The target is the plasmid stabilization system protein from Methanobacteriaceae.

Target sequence: MINMELEFKHSALKQLKSYKKKNPIAYKIIREQLGEVVKNPEDIRYKKVKRYPKYKRARKGNYRICFKVVDNCIYIGRIENRSKAYN

Starting minibinder sequence: QEEEEREKRLEKKLLASMNADASVKIGDGTISFPKGNSREVTIILGGYTFRFPDPKRAYTPKEVLEIAEIVIDIEAEL

All structures and binding effects here are computed, not measured.

## Mutant 1

The binder's strand residue Phe50 rests against target Leu6. Do you think changing phenylalanine 50 to valine pushes predicted affinity up or down?

Down. Valine touches target Leu6 and Phe8, but the binder's neighbouring Tyr48 and Thr49 lose some packing. The larger ring probably fills this space better.

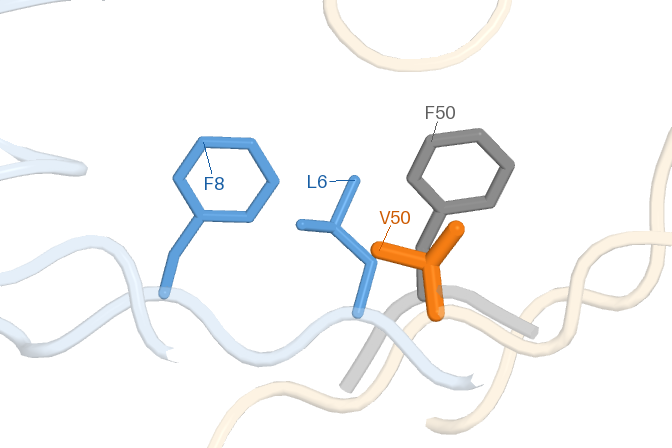
Phenylalanine 50 (gray, old) to valine (orange, new), with target Leu6 and Phe8 in blue. Throughout, dashed lines are the polar contacts of just the one model drawn; the text counts only contacts that most of the models share.

## Mutant 2

The binder's loop residue Asp54 grazes target His10. Would changing aspartate 54 to asparagine make predicted binding better or worse?

Better, and this becomes the running best. Asparagine also only grazes His10, while binder Tyr59 now packs against that histidine and hydrogen-bonds to it. Shedding the negative charge may suit this loop.

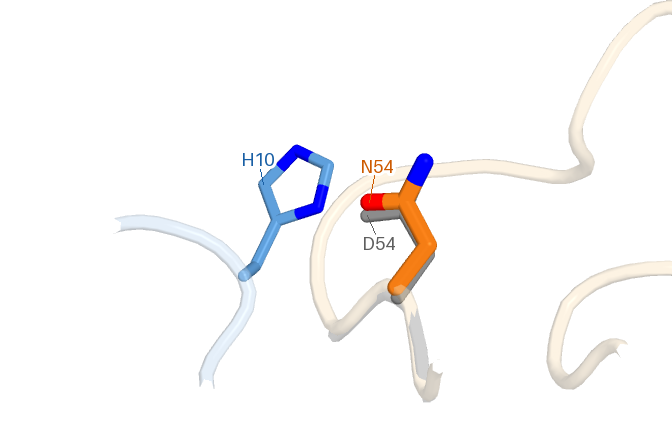
Aspartate 54 to asparagine, beside target His10.

## Mutant 3

The binder's loop residue Asp21 makes no lasting target contact. If we change aspartate 21 to glycine, does predicted binding suffer?

No, it holds steady, and the edit is not kept. Glycine makes no lasting contact either.

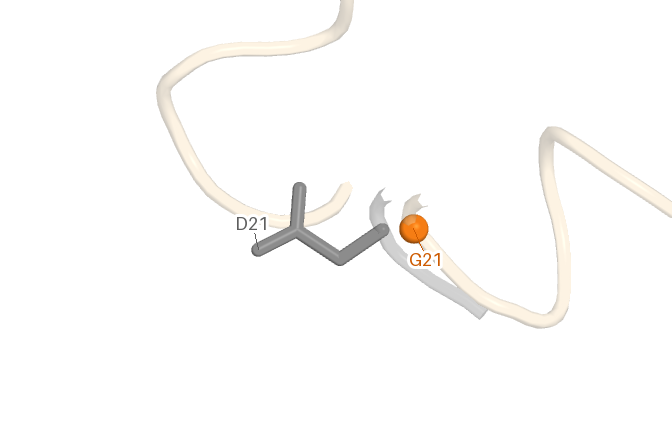
Aspartate 21 to glycine, with no target residue nearby.

## Mutant 4

On the binder's second helix, Glu66 forms a salt bridge with target Lys17. Does changing glutamate 66 to aspartate sacrifice predicted binding strength?

No, it is preserved, though Glu66 stays. The shorter aspartate touches Lys17 without the bridge, which therefore seems dispensable.

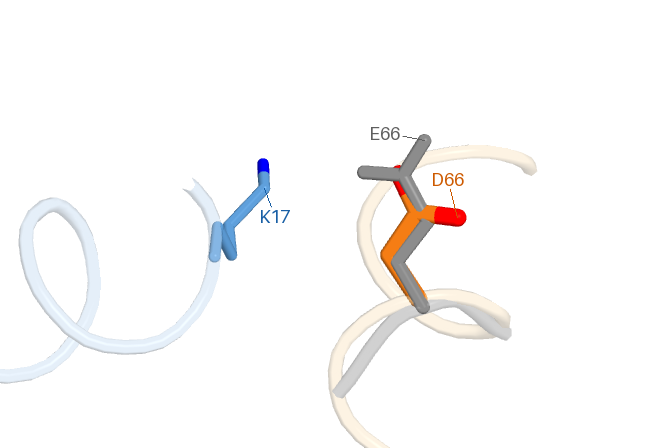
Glutamate 66 to aspartate, beside target Lys17.

## Mutant 5

In the binder's loop, Asn54 brushes target His10, and Lys56 lies near the similarly charged target Lys14. Is changing both asparagine 54 and lysine 56 to aspartate expected to enhance or reduce affinity?

It is expected to reduce it. Asp54 packs against His10, while Asp56 has no stable contact. Restoring the charge at 54 may outweigh any relief from repulsion, but either edit could contribute.

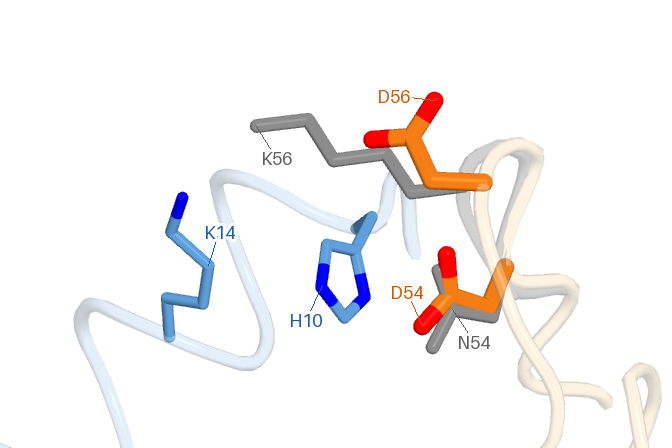
Asparagine 54 and lysine 56 to aspartate, with target His10 and Lys14.

## Mutant 6

The binder's Gly29 sits on a strand, without steady target contact. Its Thr49 pairs backbones with target Met4 and Leu6 and touches Glu5. Would modelled binding be better or worse after changing glycine 29 to leucine and threonine 49 to leucine?

Better, and both edits carry forward. Leu29 stays clear of the target. Leu49 keeps threonine's contacts and reaches target Ile2, as does binder Ile44, while binder Gly47 gains a backbone hydrogen bond to target Asn3. Extra hydrophobic packing and longer strand pairing may help, but neither edit can be credited alone.

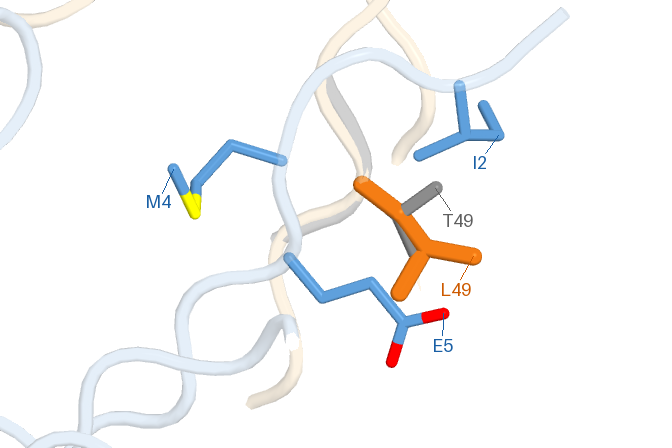
Threonine 49 to leucine, with target Ile2, Met4 and Glu5.

## Mutant 7

The binder's helical Asp73 forms a salt bridge with target Lys20 and both touches and hydrogen-bonds to Tyr27. Would you expect changing aspartate 73 to glutamine to push affinity up or down?

Neither, the prediction suggests, so Asp73 stays. Glutamine loses the bridge, keeps its hold on Tyr27 and touches target Arg31. New packing by binder Glu69 and Ile74 may help compensate.

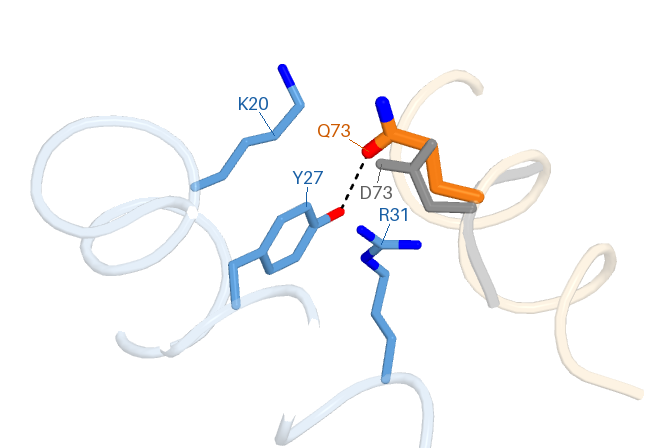
Aspartate 73 to glutamine, with target Lys20, Tyr27 and Arg31.

## Mutant 8

Pro53 ends the binder's pairing strand, against target Glu7. Is the proline 53 to arginine mutant predicted to bind better or worse than the running best?

About the same, so Pro53 stays. Arginine only skims target Phe8 and His10, and binder Tyr59 lets go of His10. The lost contacts apparently matter little.

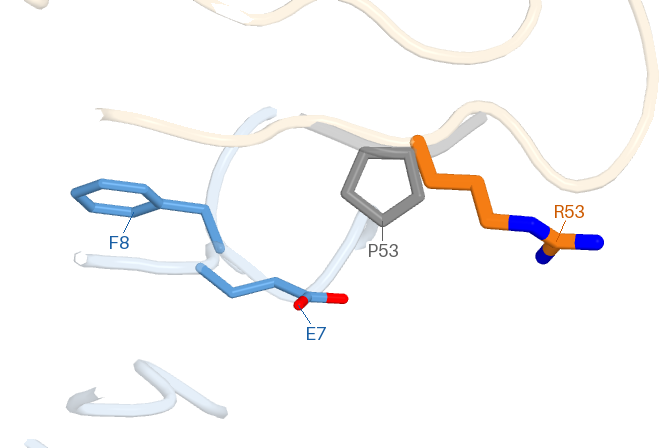
Proline 53 to arginine, with target Glu7 and Phe8.

## Mutant 9

The binder's loop residue Asp21 still lacks a steady target partner. With Leu29 and Leu49 now present, would changing aspartate 21 to glycine hurt predicted binding?

No, it improves, giving a new running best. Glycine gains no target contact, so the interface does not explain why this previously neutral edit now helps.

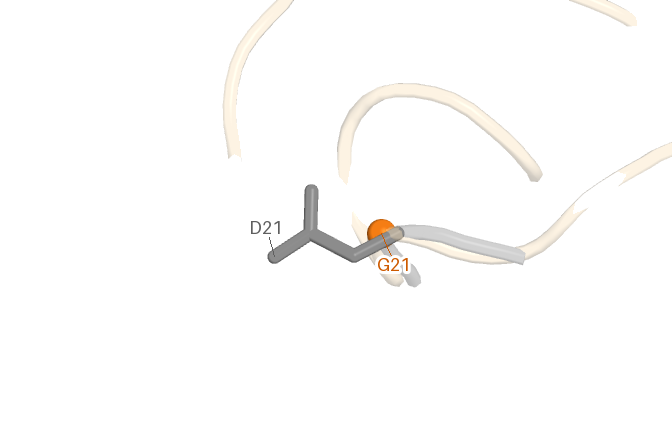
Aspartate 21 to glycine, with no target residue close enough to show.

## Mutant 10

The binder's strand residue Tyr48 lies against target Asn3, Met4 and Val38. Does changing tyrosine 48 to methionine sacrifice computed binding strength?

No, it is preserved, though Tyr48 stays. Methionine touches only Met4, and that hydrophobic contact may be enough.

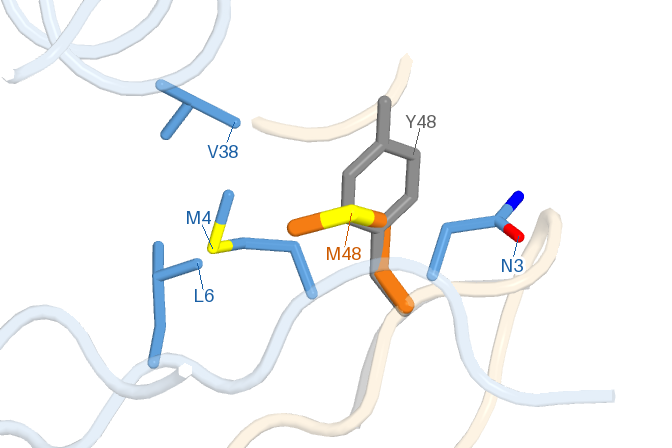
Tyrosine 48 to methionine, with target Asn3, Met4, Leu6 and Val38.

## Mutant 11

In the running best, loop residue Asn54 leans on target His10. Is changing asparagine 54 to tyrosine expected to enhance or reduce affinity?

It is expected to do neither, and Asn54 stays. Tyrosine also meets His10, while binder Pro55 loses that contact. Being uncharged may matter more here than size.

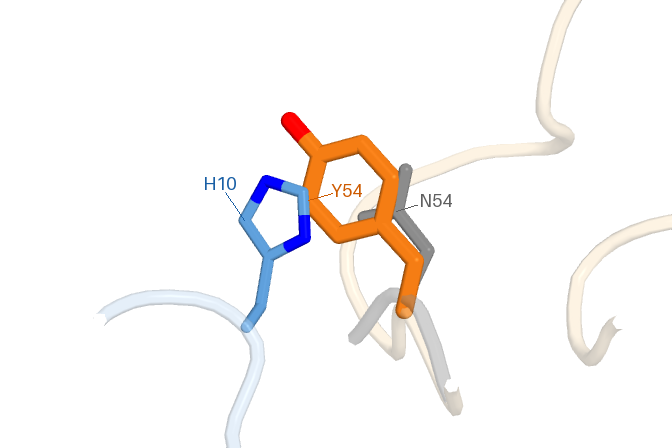
Asparagine 54 to tyrosine, beside target His10.

## Mutant 12

The binder's strand residue Phe52 nestles against target Phe8 and Leu13. Would modelled binding be better or worse after changing phenylalanine 52 to proline?

Worse, apparently. Proline scarcely reaches either residue, neighbouring contacts shift, and binder Asn54 and Pro55 lose target His10. The likely costs are the missing aromatic ring and proline's poor fit in a strand.

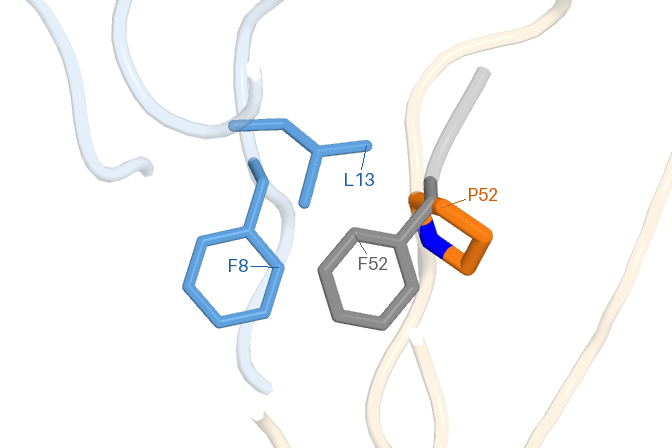
Phenylalanine 52 to proline, with target Phe8 and Leu13.

## Mutant 13

The binder's strand residue Arg51 forms salt bridges with target Glu5 and Glu7, and backbone hydrogen bonds with Leu6 and Phe8. If we change arginine 51 to lysine, does predicted binding suffer?

No, it holds steady, and Arg51 stays. Lysine keeps the backbone bonds and the Glu5 bridge, and still touches Glu7. Either positive side chain seems to suit this acidic patch.

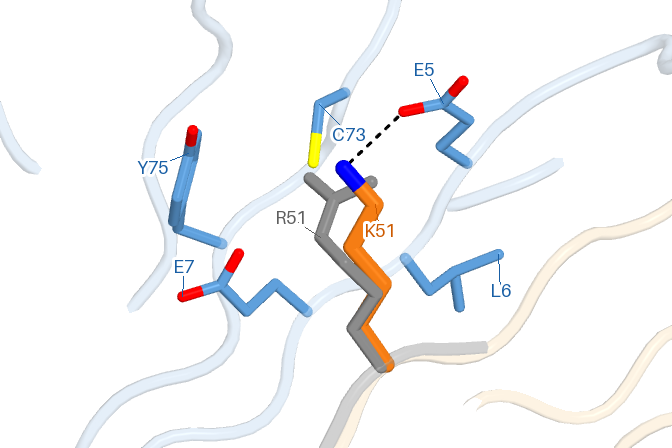
Arginine 51 to lysine, with target Glu5, Leu6, Glu7, Cys73 and Tyr75.

## Mutant 14

The binder's Arg51 bridges target Glu5 and Glu7, while its helical Ile74 touches target Phe8 and Leu34. Does changing arginine 51 to histidine and isoleucine 74 to tryptophan sacrifice predicted strength?

Yes, it does. Histidine keeps the backbone pairing and hydrogen-bonds to Glu5, but forms no salt bridge. Tryptophan keeps Leu34 and trades Phe8 for target Leu6 and Arg31. Lost charge, added bulk or both could be responsible.

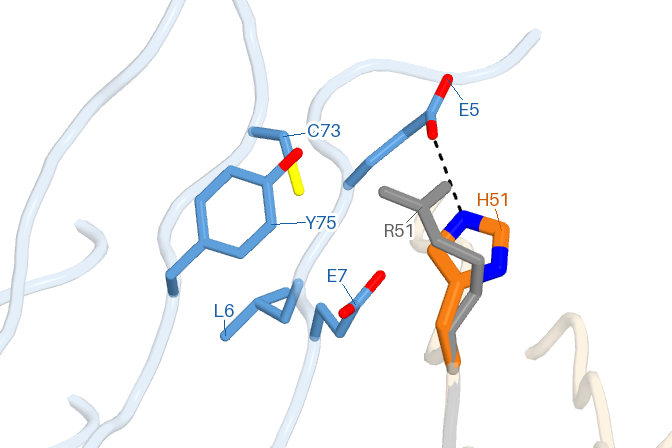
Arginine 51 to histidine, with target Glu5, Leu6, Glu7, Cys73 and Tyr75.

## Mutant 15

The binder's loop residue Tyr59 touches target Leu13 and His10, hydrogen-bonding to the latter. In your view, does changing tyrosine 59 to valine move predicted affinity up or down?

Neither, it seems, and Tyr59 stays. Valine has no lasting target contact, suggesting that the tyrosine contributes little.

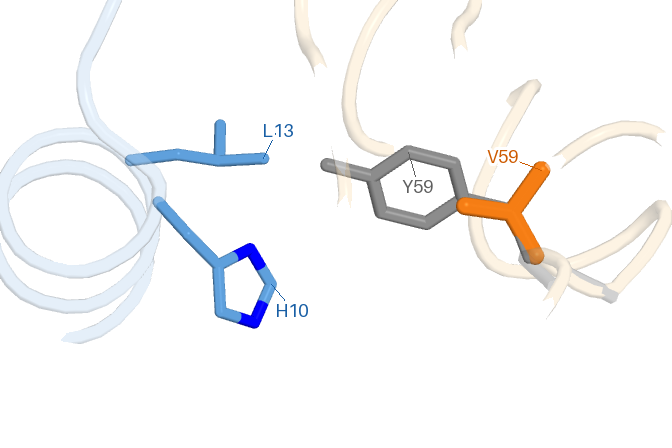
Tyrosine 59 to valine, with target His10 and Leu13.

## Mutant 16

The binder's Tyr59 offers its ring to target His10 and Leu13, plus a hydrogen bond to His10. Is the tyrosine 59 to phenylalanine mutant predicted to bind better or worse than the running best?

About the same, and the edit is not kept. Phenylalanine retains the packing without the hydrogen bond, which again appears optional.

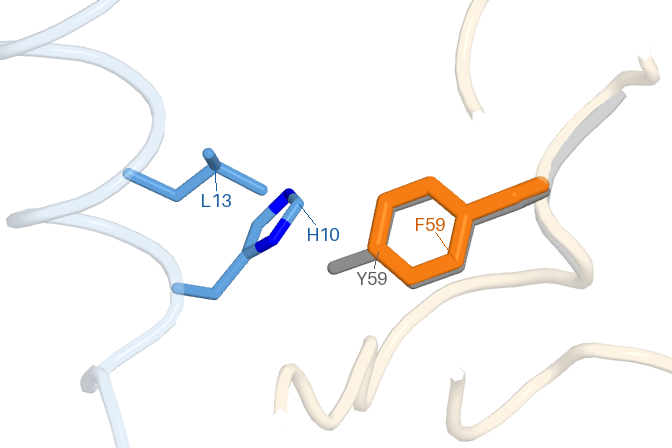
Tyrosine 59 to phenylalanine, with target His10 and Leu13.

## What the predictions favor

The overall best is mutant 9, predicted to bind far better than the start, with a confidently modelled interface. It carries aspartate 21 to glycine, glycine 29 to leucine, threonine 49 to leucine and aspartate 54 to asparagine.

Final sequence: QEEEEREKRLEKKLLASMNAGASVKIGDLTISFPKGNSREVTIILGGYLFRFPNPKRAYTPKEVLEIAEIVIDIEAEL

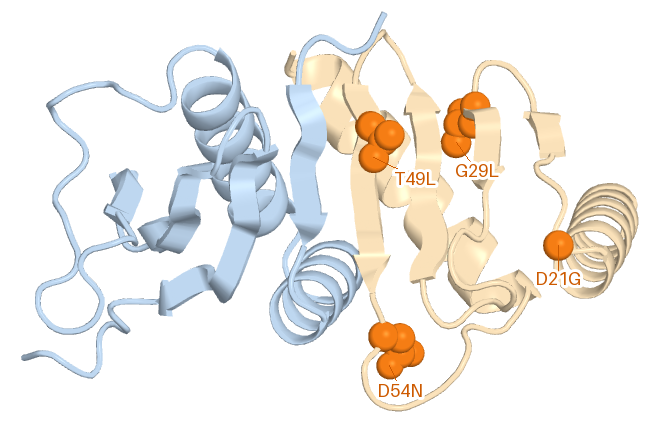
The final complex, with the target pale blue, the binder pale orange and side chains that differ from the start as orange spheres.

The predictions favor a binder strand that pairs with the target's backbone from Asn3 to Phe8. Along it, they favor phenylalanines at 50 and 52, covering target Leu6, Phe8 and Leu13, and arginine or lysine at 51, facing target Glu5 and Glu7. They also prefer an uncharged residue at binder position 54, leucines at 29 and 49 as a pair and, alongside those leucines, glycine at 21.

The binder's helix supplies the other side of the modelled interface, with Ile67, Ile70 and Ile74 against target Phe8, Leu13, Leu16 and Leu34, although none of these isoleucines is tested alone. Binder positions 48, 53, 59, 66 and 73 tolerate the substitutions tried.

The predictions argue against valine at 50, proline at 52, aspartate at 54 (alone or with aspartate at 56), and histidine at 51 combined with tryptophan at 74.